Side-chain replacements in a minibinder against bacterial lysozyme

The target is a bacterial lysozyme.

Target sequence: MTDVSSSSAGGAWELPRTVRAFMDTLAFAEGTKARYNYIFTFVTFNSYADHPRKAICAGKLCSTAAGRYQFLSKTWDGLAPGLGLTEFTPPSQEKAALEIIRRAGAYNRVLKSNVYENFTSALAKLNTTWASLPGSPYGQPTHPTSELWKVYKAALAKY

Starting binder sequence: QKFDLKKEYKKIKEILEKHGLKLVSAKADENNELILRLKSKKLKEALQNPPKGKKEIEKALKIIDEAVKDVIEKNKDKKPFEIRIIIE

This is the structural model for those sequences.
């Protein structure tokens, strides 16, 4: 179960321990940890009725990213209808993040991510989606793989 | 269908400038995106370090939400609706 006081999304969706720990690691890499209600600038929004669809920009700093996994508004709009998601609630964000992982061909690597090589392979398959992951091509700050592995193992121990 | 901003522009400008956010331009495109260009030294500085500038960013977003409330309400049937705020 996640530590989000306004939501029990981690406990509302049964996932294998490795998958749940990997998603916690994604949230750490994106800076959101247990929160589902952040926008890109680390301020909160207070309604899960829809993606906030708001970007505030100065120079190169510009994004509509929102939620635990920092979904861009266009990414969300491309996923949500096919998944039957009409709200931006924590359970809906979990489903969307899993669908991204599946479309990237990474789900089996995430499922077996307790083996280091599968963990690093999953990160590599997902670093075009989540810019904070090692090897991301976008020129933004990233986390070292060794840091994320430590976070992952700590998260896995909880499950 | 294009947003009608003429009546709303004056109100948006009044609310923003009352709080130190100078409205440079407001326009809507065919993709249901409302684009606001603003000047604010404080907000520009806050966006250079978002964790440190969090309170200033939060304050600005609340003011902007109030300023555009009527435009959003009038166009709620045109989804997706996106707001892009560009600080100069």
């Amino acid at each position: 179960m996640t530590d989000v006081s306004s939501s029990s999304a981690g406990g509302a969706w049964e996932l294998p321990r490795t998958v749940r720990a990997f998603m916690d690691t994604l949230a750490f890499a994106e800076g959101t940890k247990a929160r589902y209600n952040y926008i890109f600038t680390f301020v909160t929004f207070n309604s899960y009725a829809d993606h906030p669809r708001k970007a505030i920009c100065a120079g190169k700093l510009c994004s509509t990213a929102a939620g635990r996994y920092q979904f861009l508004s266009k990414t969300w709009d491309g996923l949500a209808p096919g998944l039957g998601l009409t709200e931006f609630t924590p359970p809906s964000q979990e489903k969307a993040a899993l669908e991204i992982i599946r479309r990237a061909g990474a789900y089996n690597r995430v499922l077996k991510s307790n083996v280091y090589e599968n963990f690093t392979s999953a990160l590599a398959k997902l670093n075009t989606t989540w810019a904070s992951l090692p090897g991301s091509p976008y020129g933004q700050p990233t986390h070292p793989t060794s840091e994320l592995w430590k976070v992952y193992k700590a998260a896995l121990a909880k499950y | 269908q294009k947003f009608d901003l003429k009546k709303e522009y004056k109100k948006i400008k009044e609310i923003l400038e009352k709080h130190g956010l100078k409205l440079v331009s407001a326009k809507a495109d065919e993709n249901n995106e409302l684009i606001l260009r603003l000047k604010s030294k404080k907000l520009k500085e806050a966006l250079q370090n978002p964790p440190k500038g969090k309170k200033e960013i939060e304050k600005a977003l609340k003011i902007i939400d109030e300023a555009v409330k009527d435009v959003i309400e009038k166009n709620k049937d045109k989804k997706p609706f996106e707001i892009r705020i560009i600080i100069e």

All structures and reported effects on binding come from computation, not experiment.

The first mutant changes the binder from K to F at position 44 and E to Q at position 58. K44, in helix 2, has no steady target contact, and E58, in helix 3, rests on target V43. The modelled interface improves, and this mutant becomes the template. F44 lies against target A58, while Q58 keeps the V43 contact and hydrogen-bonds to target T44, including its backbone. Added nonpolar burial or the new hydrogen bonding could be responsible.

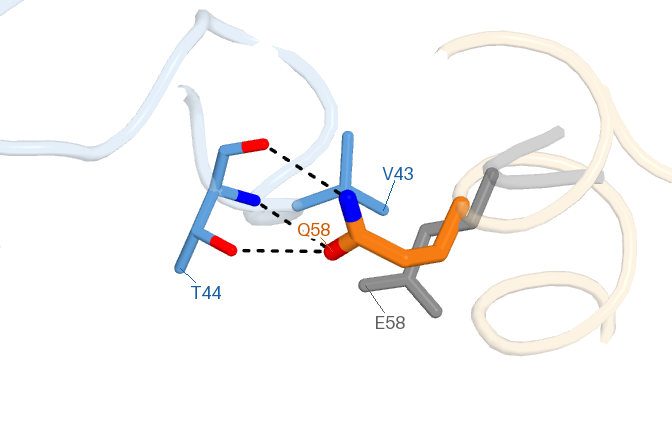
E to Q at binder position 58 beside target V43 and T44, with the old side chain gray, the new one orange and target residues blue. Each close-up shows one of several predicted models, with close polar atoms joined by dashes; the text follows the consensus of the predictions, so the two can differ.

The next replacement is F to Y at position 81, a loop site that only grazes target R53. The modelled interface is essentially unchanged, and F81 stays. Tyrosine packs against R53 and forms a backbone hydrogen bond with it, but these contacts bring no evident benefit.

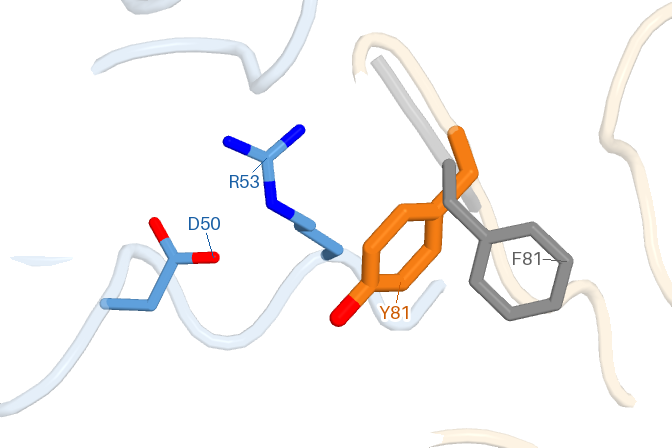
F to Y at position 81, with target D50 and R53.

In helix 3, L to F at position 61 alters a residue that sits on target I56. The modelled interface improves, making this the new template. F61 spans target V43 and I56, and binder F44 and L47 now also reach target G59 and T41, respectively. The larger ring probably covers this hydrophobic patch more fully.

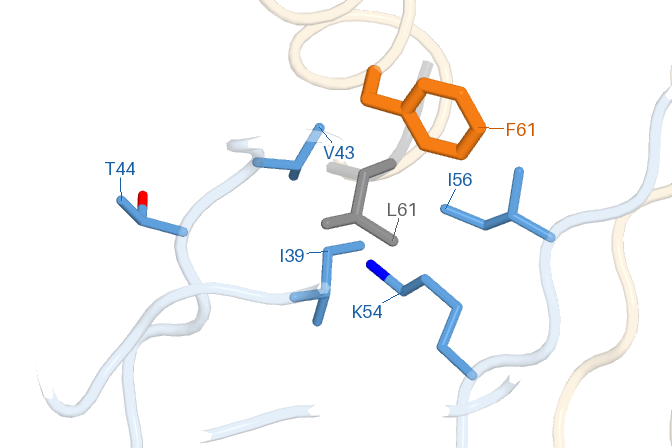
L to F at position 61, with target I39, V43, T44, K54 and I56.

One mutant combines Q to H at position 48, F to H at position 61, E to R at position 82 and R to E at position 84. Q48 skims target A58, and F61 covers target V43 and I56. In strand 3, E82 touches target R53 near the like-charged target D77, and R84 lies on target A55. The modelled interface deteriorates, so the template stands. H48 meets target A58, H61 hydrogen-bonds to target K54, R82 forms a salt bridge with target D77, and E84 touches target C57. Placing polar histidine on the hydrophobic patch may outweigh these gains, though its effect is not isolated.

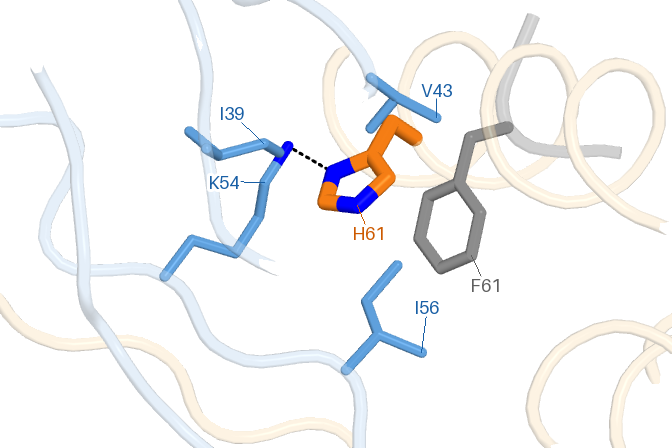
F to H at position 61, with target I39, V43, K54 and I56.

Two loop replacements follow, P to F at position 51 and K to Y at position 79. P51 rests against target F42, whereas K79 hardly reaches target D50. With this pair the modelled interface deteriorates, and neither is kept. F51 only brushes F42, and Y79 finds no steady partner. Proline may hold its loop in a shape suited to F42, but either replacement could be at fault.

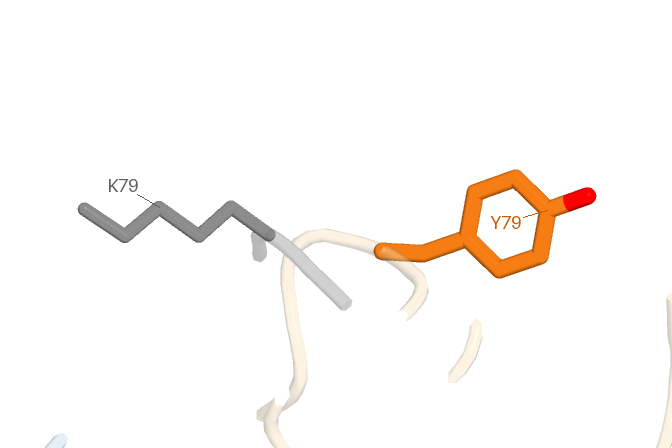
K to Y at position 79, with the old binder laid onto the new pose and no target residue near enough to draw.

The replacement I to M at position 85 affects a strand 3 residue that packs on target K54 and pairs through its backbone with target A55 and C57. The modelled interface deteriorates, and isoleucine is retained. Methionine preserves these contacts and adds target I56, but binder F44, L47 and P50 lose target G59, T41 and F42, respectively. A flexible, unbranched side chain may seat the binder less well.

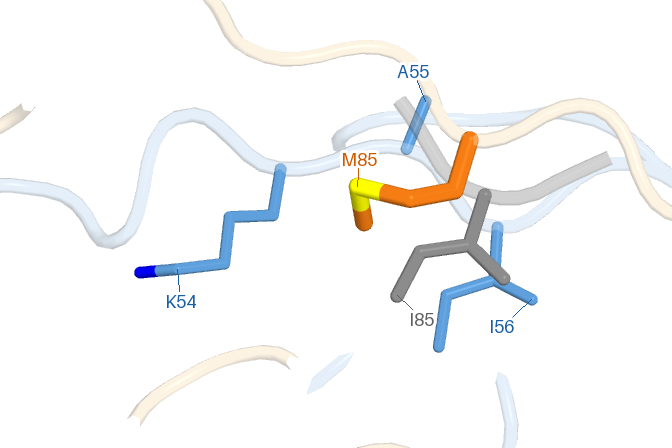
I to M at position 85, with target K54, A55 and I56.

Another mutant carries F to I at position 44, D to P at position 65, E to R at position 82 and I to V at position 85. In the template, F44 covers target A58 and G59, D65 forms a salt bridge with target K54, E82 touches target R53, and I85 packs on target K54 from the paired strand. The modelled interface deteriorates sharply, and the mutant is dropped. No reliable binding arrangement emerges. Proline is a plausible culprit, since it removes the salt bridge and tends to break helices, but the other replacements may contribute.

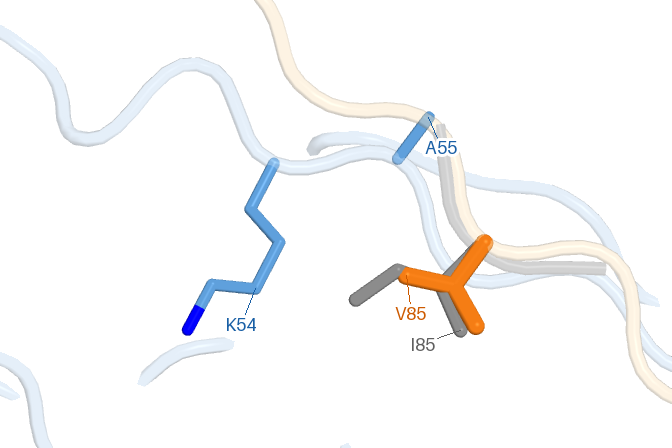
I to V at position 85, with the mutant laid onto the template's pose beside target K54 and A55.

Next, L to A at position 47 accompanies E to D at position 82. L47, in helix 2, nestles against target T41, I56 and A58, and E82 lies along target R53. The result is a deterioration of the modelled interface, and both are discarded. D82 gains a salt bridge with R53 and a hydrogen bond to target S73, but A47 scarcely reaches the target, and binder P50, P51 and K54 come away from target F42. Lost hydrophobic filling is the likelier cause.

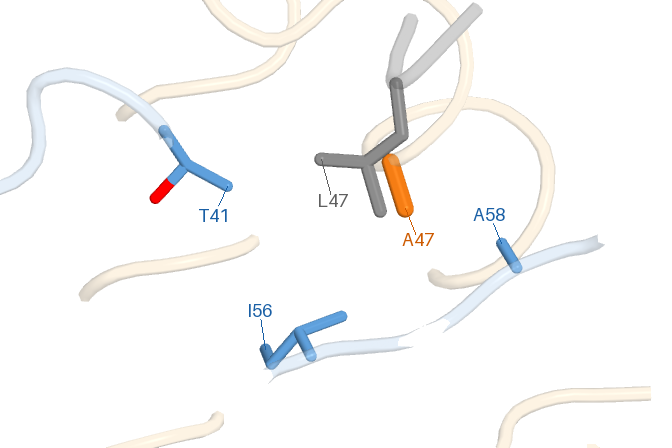
L to A at position 47, with target T41, I56 and A58.

A single replacement, L to Y at position 47, changes the same leucine between target T41, I56 and A58. The modelled interface deteriorates severely, leaving the template in place. Tyrosine still touches I56 and A58 but not T41, and binder P80 loses target R53. The rigid ring may fit poorly in a space that suits leucine.

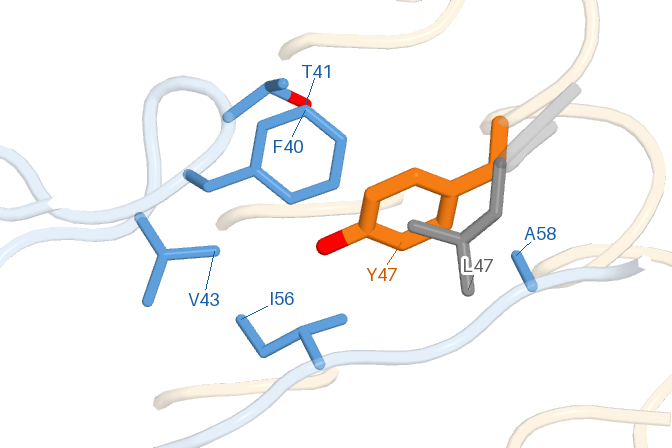
L to Y at position 47, with target F40, T41, V43, I56 and A58.

With L to Q at position 47, an amide takes over leucine's place by target T41, I56 and A58. Here too the modelled interface deteriorates greatly, and L47 stays. Glutamine hydrogen-bonds to the I56 backbone and touches I56 and A58, but binder F44 loses target G59 and binder F61 loses target V43. Together, the mutants at this site suggest a need for both leucine's shape and its nonpolar character.

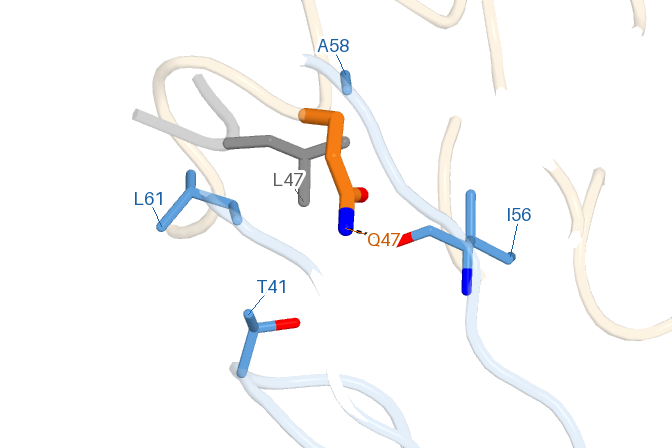
L to Q at position 47, with target T41, I56, A58 and L61.

The replacement F to L at position 44 exchanges the ring lying over target A58 and G59 for an aliphatic group. The modelled interface deteriorates, so phenylalanine remains. Leucine reaches only A58, and binder L47 loses target I56, although binder K54 gains a hydrogen bond to target Y38. A broad, flat ring probably suits the surface left open by these small target residues.

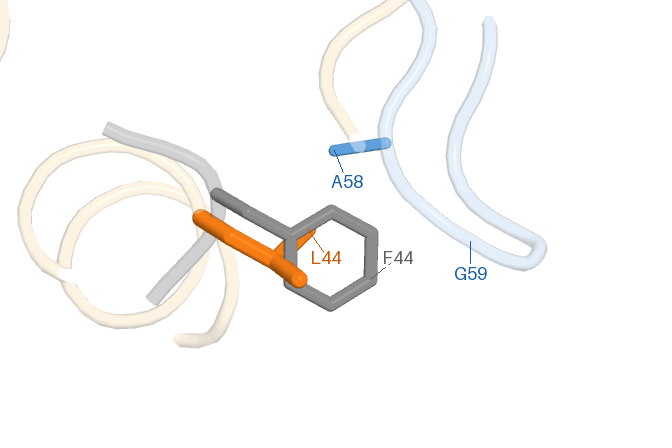
F to L at position 44, with target A58 and G59.

In strand 3, I to Q at position 85 replaces the side chain that leans on target K54. The modelled interface deteriorates, and the template is kept. Backbone pairing with target A55 and C57 survives, but the K54 packing disappears. As with methionine, the loss of a branched side chain that favors strands may matter.

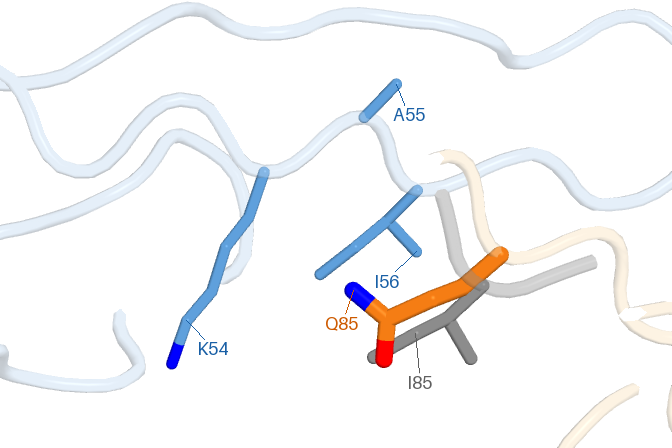
I to Q at position 85, with target K54, A55 and I56.

The adjacent replacement, R to Y at position 84, involves a residue resting on target A55. It makes no appreciable difference to the modelled interface and is not adopted. Tyrosine touches A55 just as arginine does, suggesting that this contact needs no positive charge.

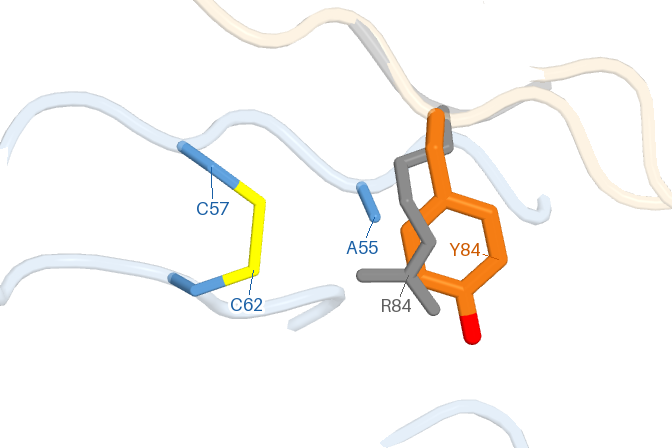
R to Y at position 84, with target A55, C57 and C62.

A further mutant has D to E at position 65, K to Y at position 79, P to D at position 80 and I to Y at position 83. D65 pairs with the charge of target K54, K79 grazes target D50, P80 rests on target R53, and I83 makes backbone hydrogen bonds with target R53 and A55. The modelled interface deteriorates drastically, and none is carried forward. The binder has no dependable placement. Disturbing the approach to strand 3 might explain this, but no single replacement can be blamed.

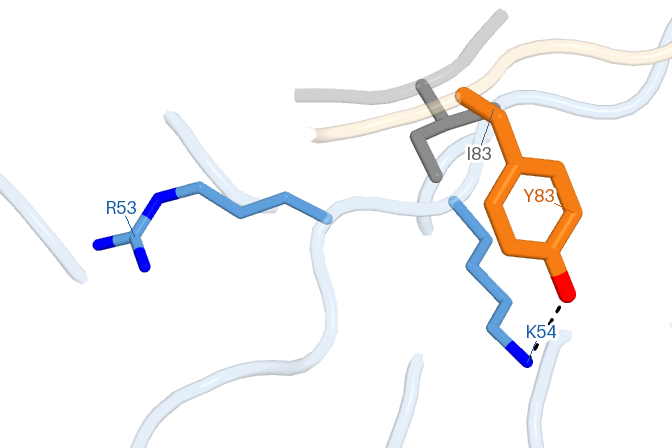
I to Y at position 83, with target R53 and K54.

The next combination is F to N at position 44, Q to N at position 58, I to V at position 83 and I to R at position 86. F44 covers target A58 and G59, Q58 hydrogen-bonds to the backbone of target F42, I83 pairs with target R53 and A55, and I86 touches target C57. A large deterioration of the modelled interface follows, and the template is unchanged. The complex cannot be modelled with confidence. Making the nonpolar positions 44 and 86 polar is one possible cause.

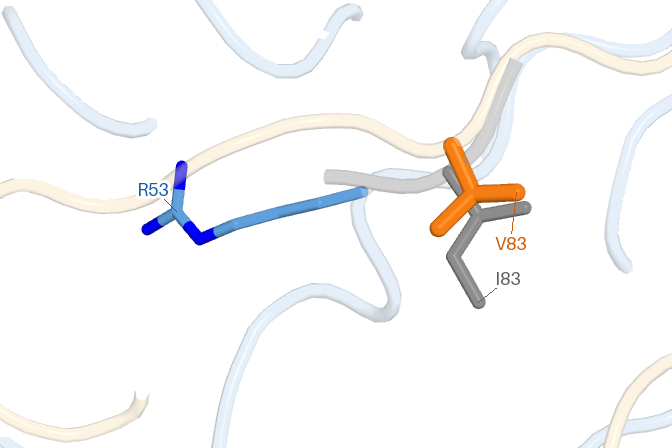
I to V at position 83, with target R53.

Another mutant brings together A to L at position 28, D to G at position 77, I to Q at position 83 and R to V at position 84. Binder A28, in strand 1, and D77, in a loop, have no steady target contact. I83 pairs with the backbone of target R53 and A55, and R84 lies on A55. The modelled interface improves, and all four replacements enter the template. L28 and G77 remain out of steady contact, and V84 keeps A55. Q83 retains the pairing and packs on target K54, which binder I85 no longer touches. Valine may steady the strand, but the contacts do not settle which replacement helps.

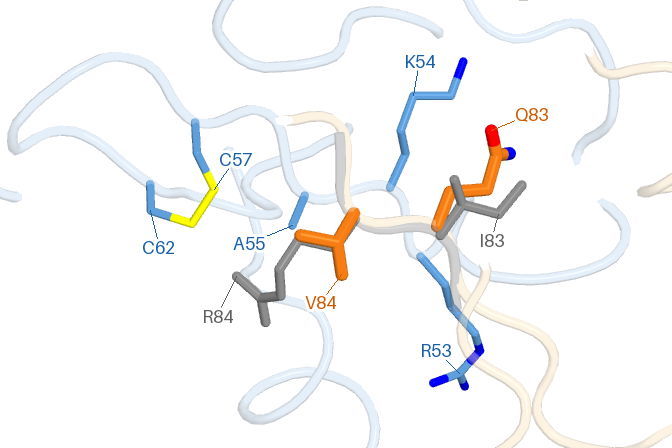
I to Q at position 83 and R to V at position 84, with target R53, K54, A55, C57 and C62.

This template is the best design overall, with a confidently modelled interface that is greatly improved over the start.

Final binder sequence: QKFDLKKEYKKIKEILEKHGLKLVSAKLDENNELILRLKSKKLFEALQNPPKGKKEIQKAFKIIDEAVKDVIEKNKGKKPFEQVIIIE

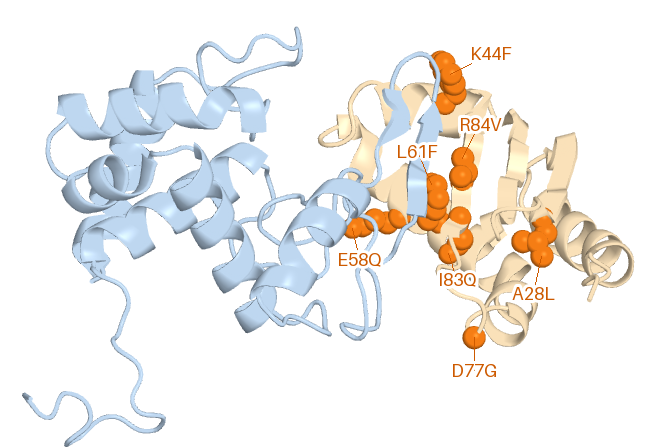
The final complex, with the target pale blue, the binder pale orange and side chains that differ from the start as orange spheres.

The predictions favor a binder that pairs a strand with the target's backbone at R53, A55 and C57, through binder positions 83, 85 and 87, and covers the neighboring surface with well-fitted nonpolar groups. These are an aromatic ring at 44 over target A58 and G59, leucine at 47 against target T41, I56 and A58, and phenylalanine at 61 across target V43 and I56. Isoleucine is preferred at 85, while 81 and 84 tolerate tyrosine. Around this core, the best design keeps prolines 50 and 51 on target F42, Q58 bonded to that residue's backbone and D65 paired with target K54, although none is tested alone. The predictions disfavor smaller, bulkier or polar residues at 47, loss of the ring at 44 and unbranched side chains at 85, and they caution against trading hydrophobic fit for extra hydrogen bonds or salt bridges.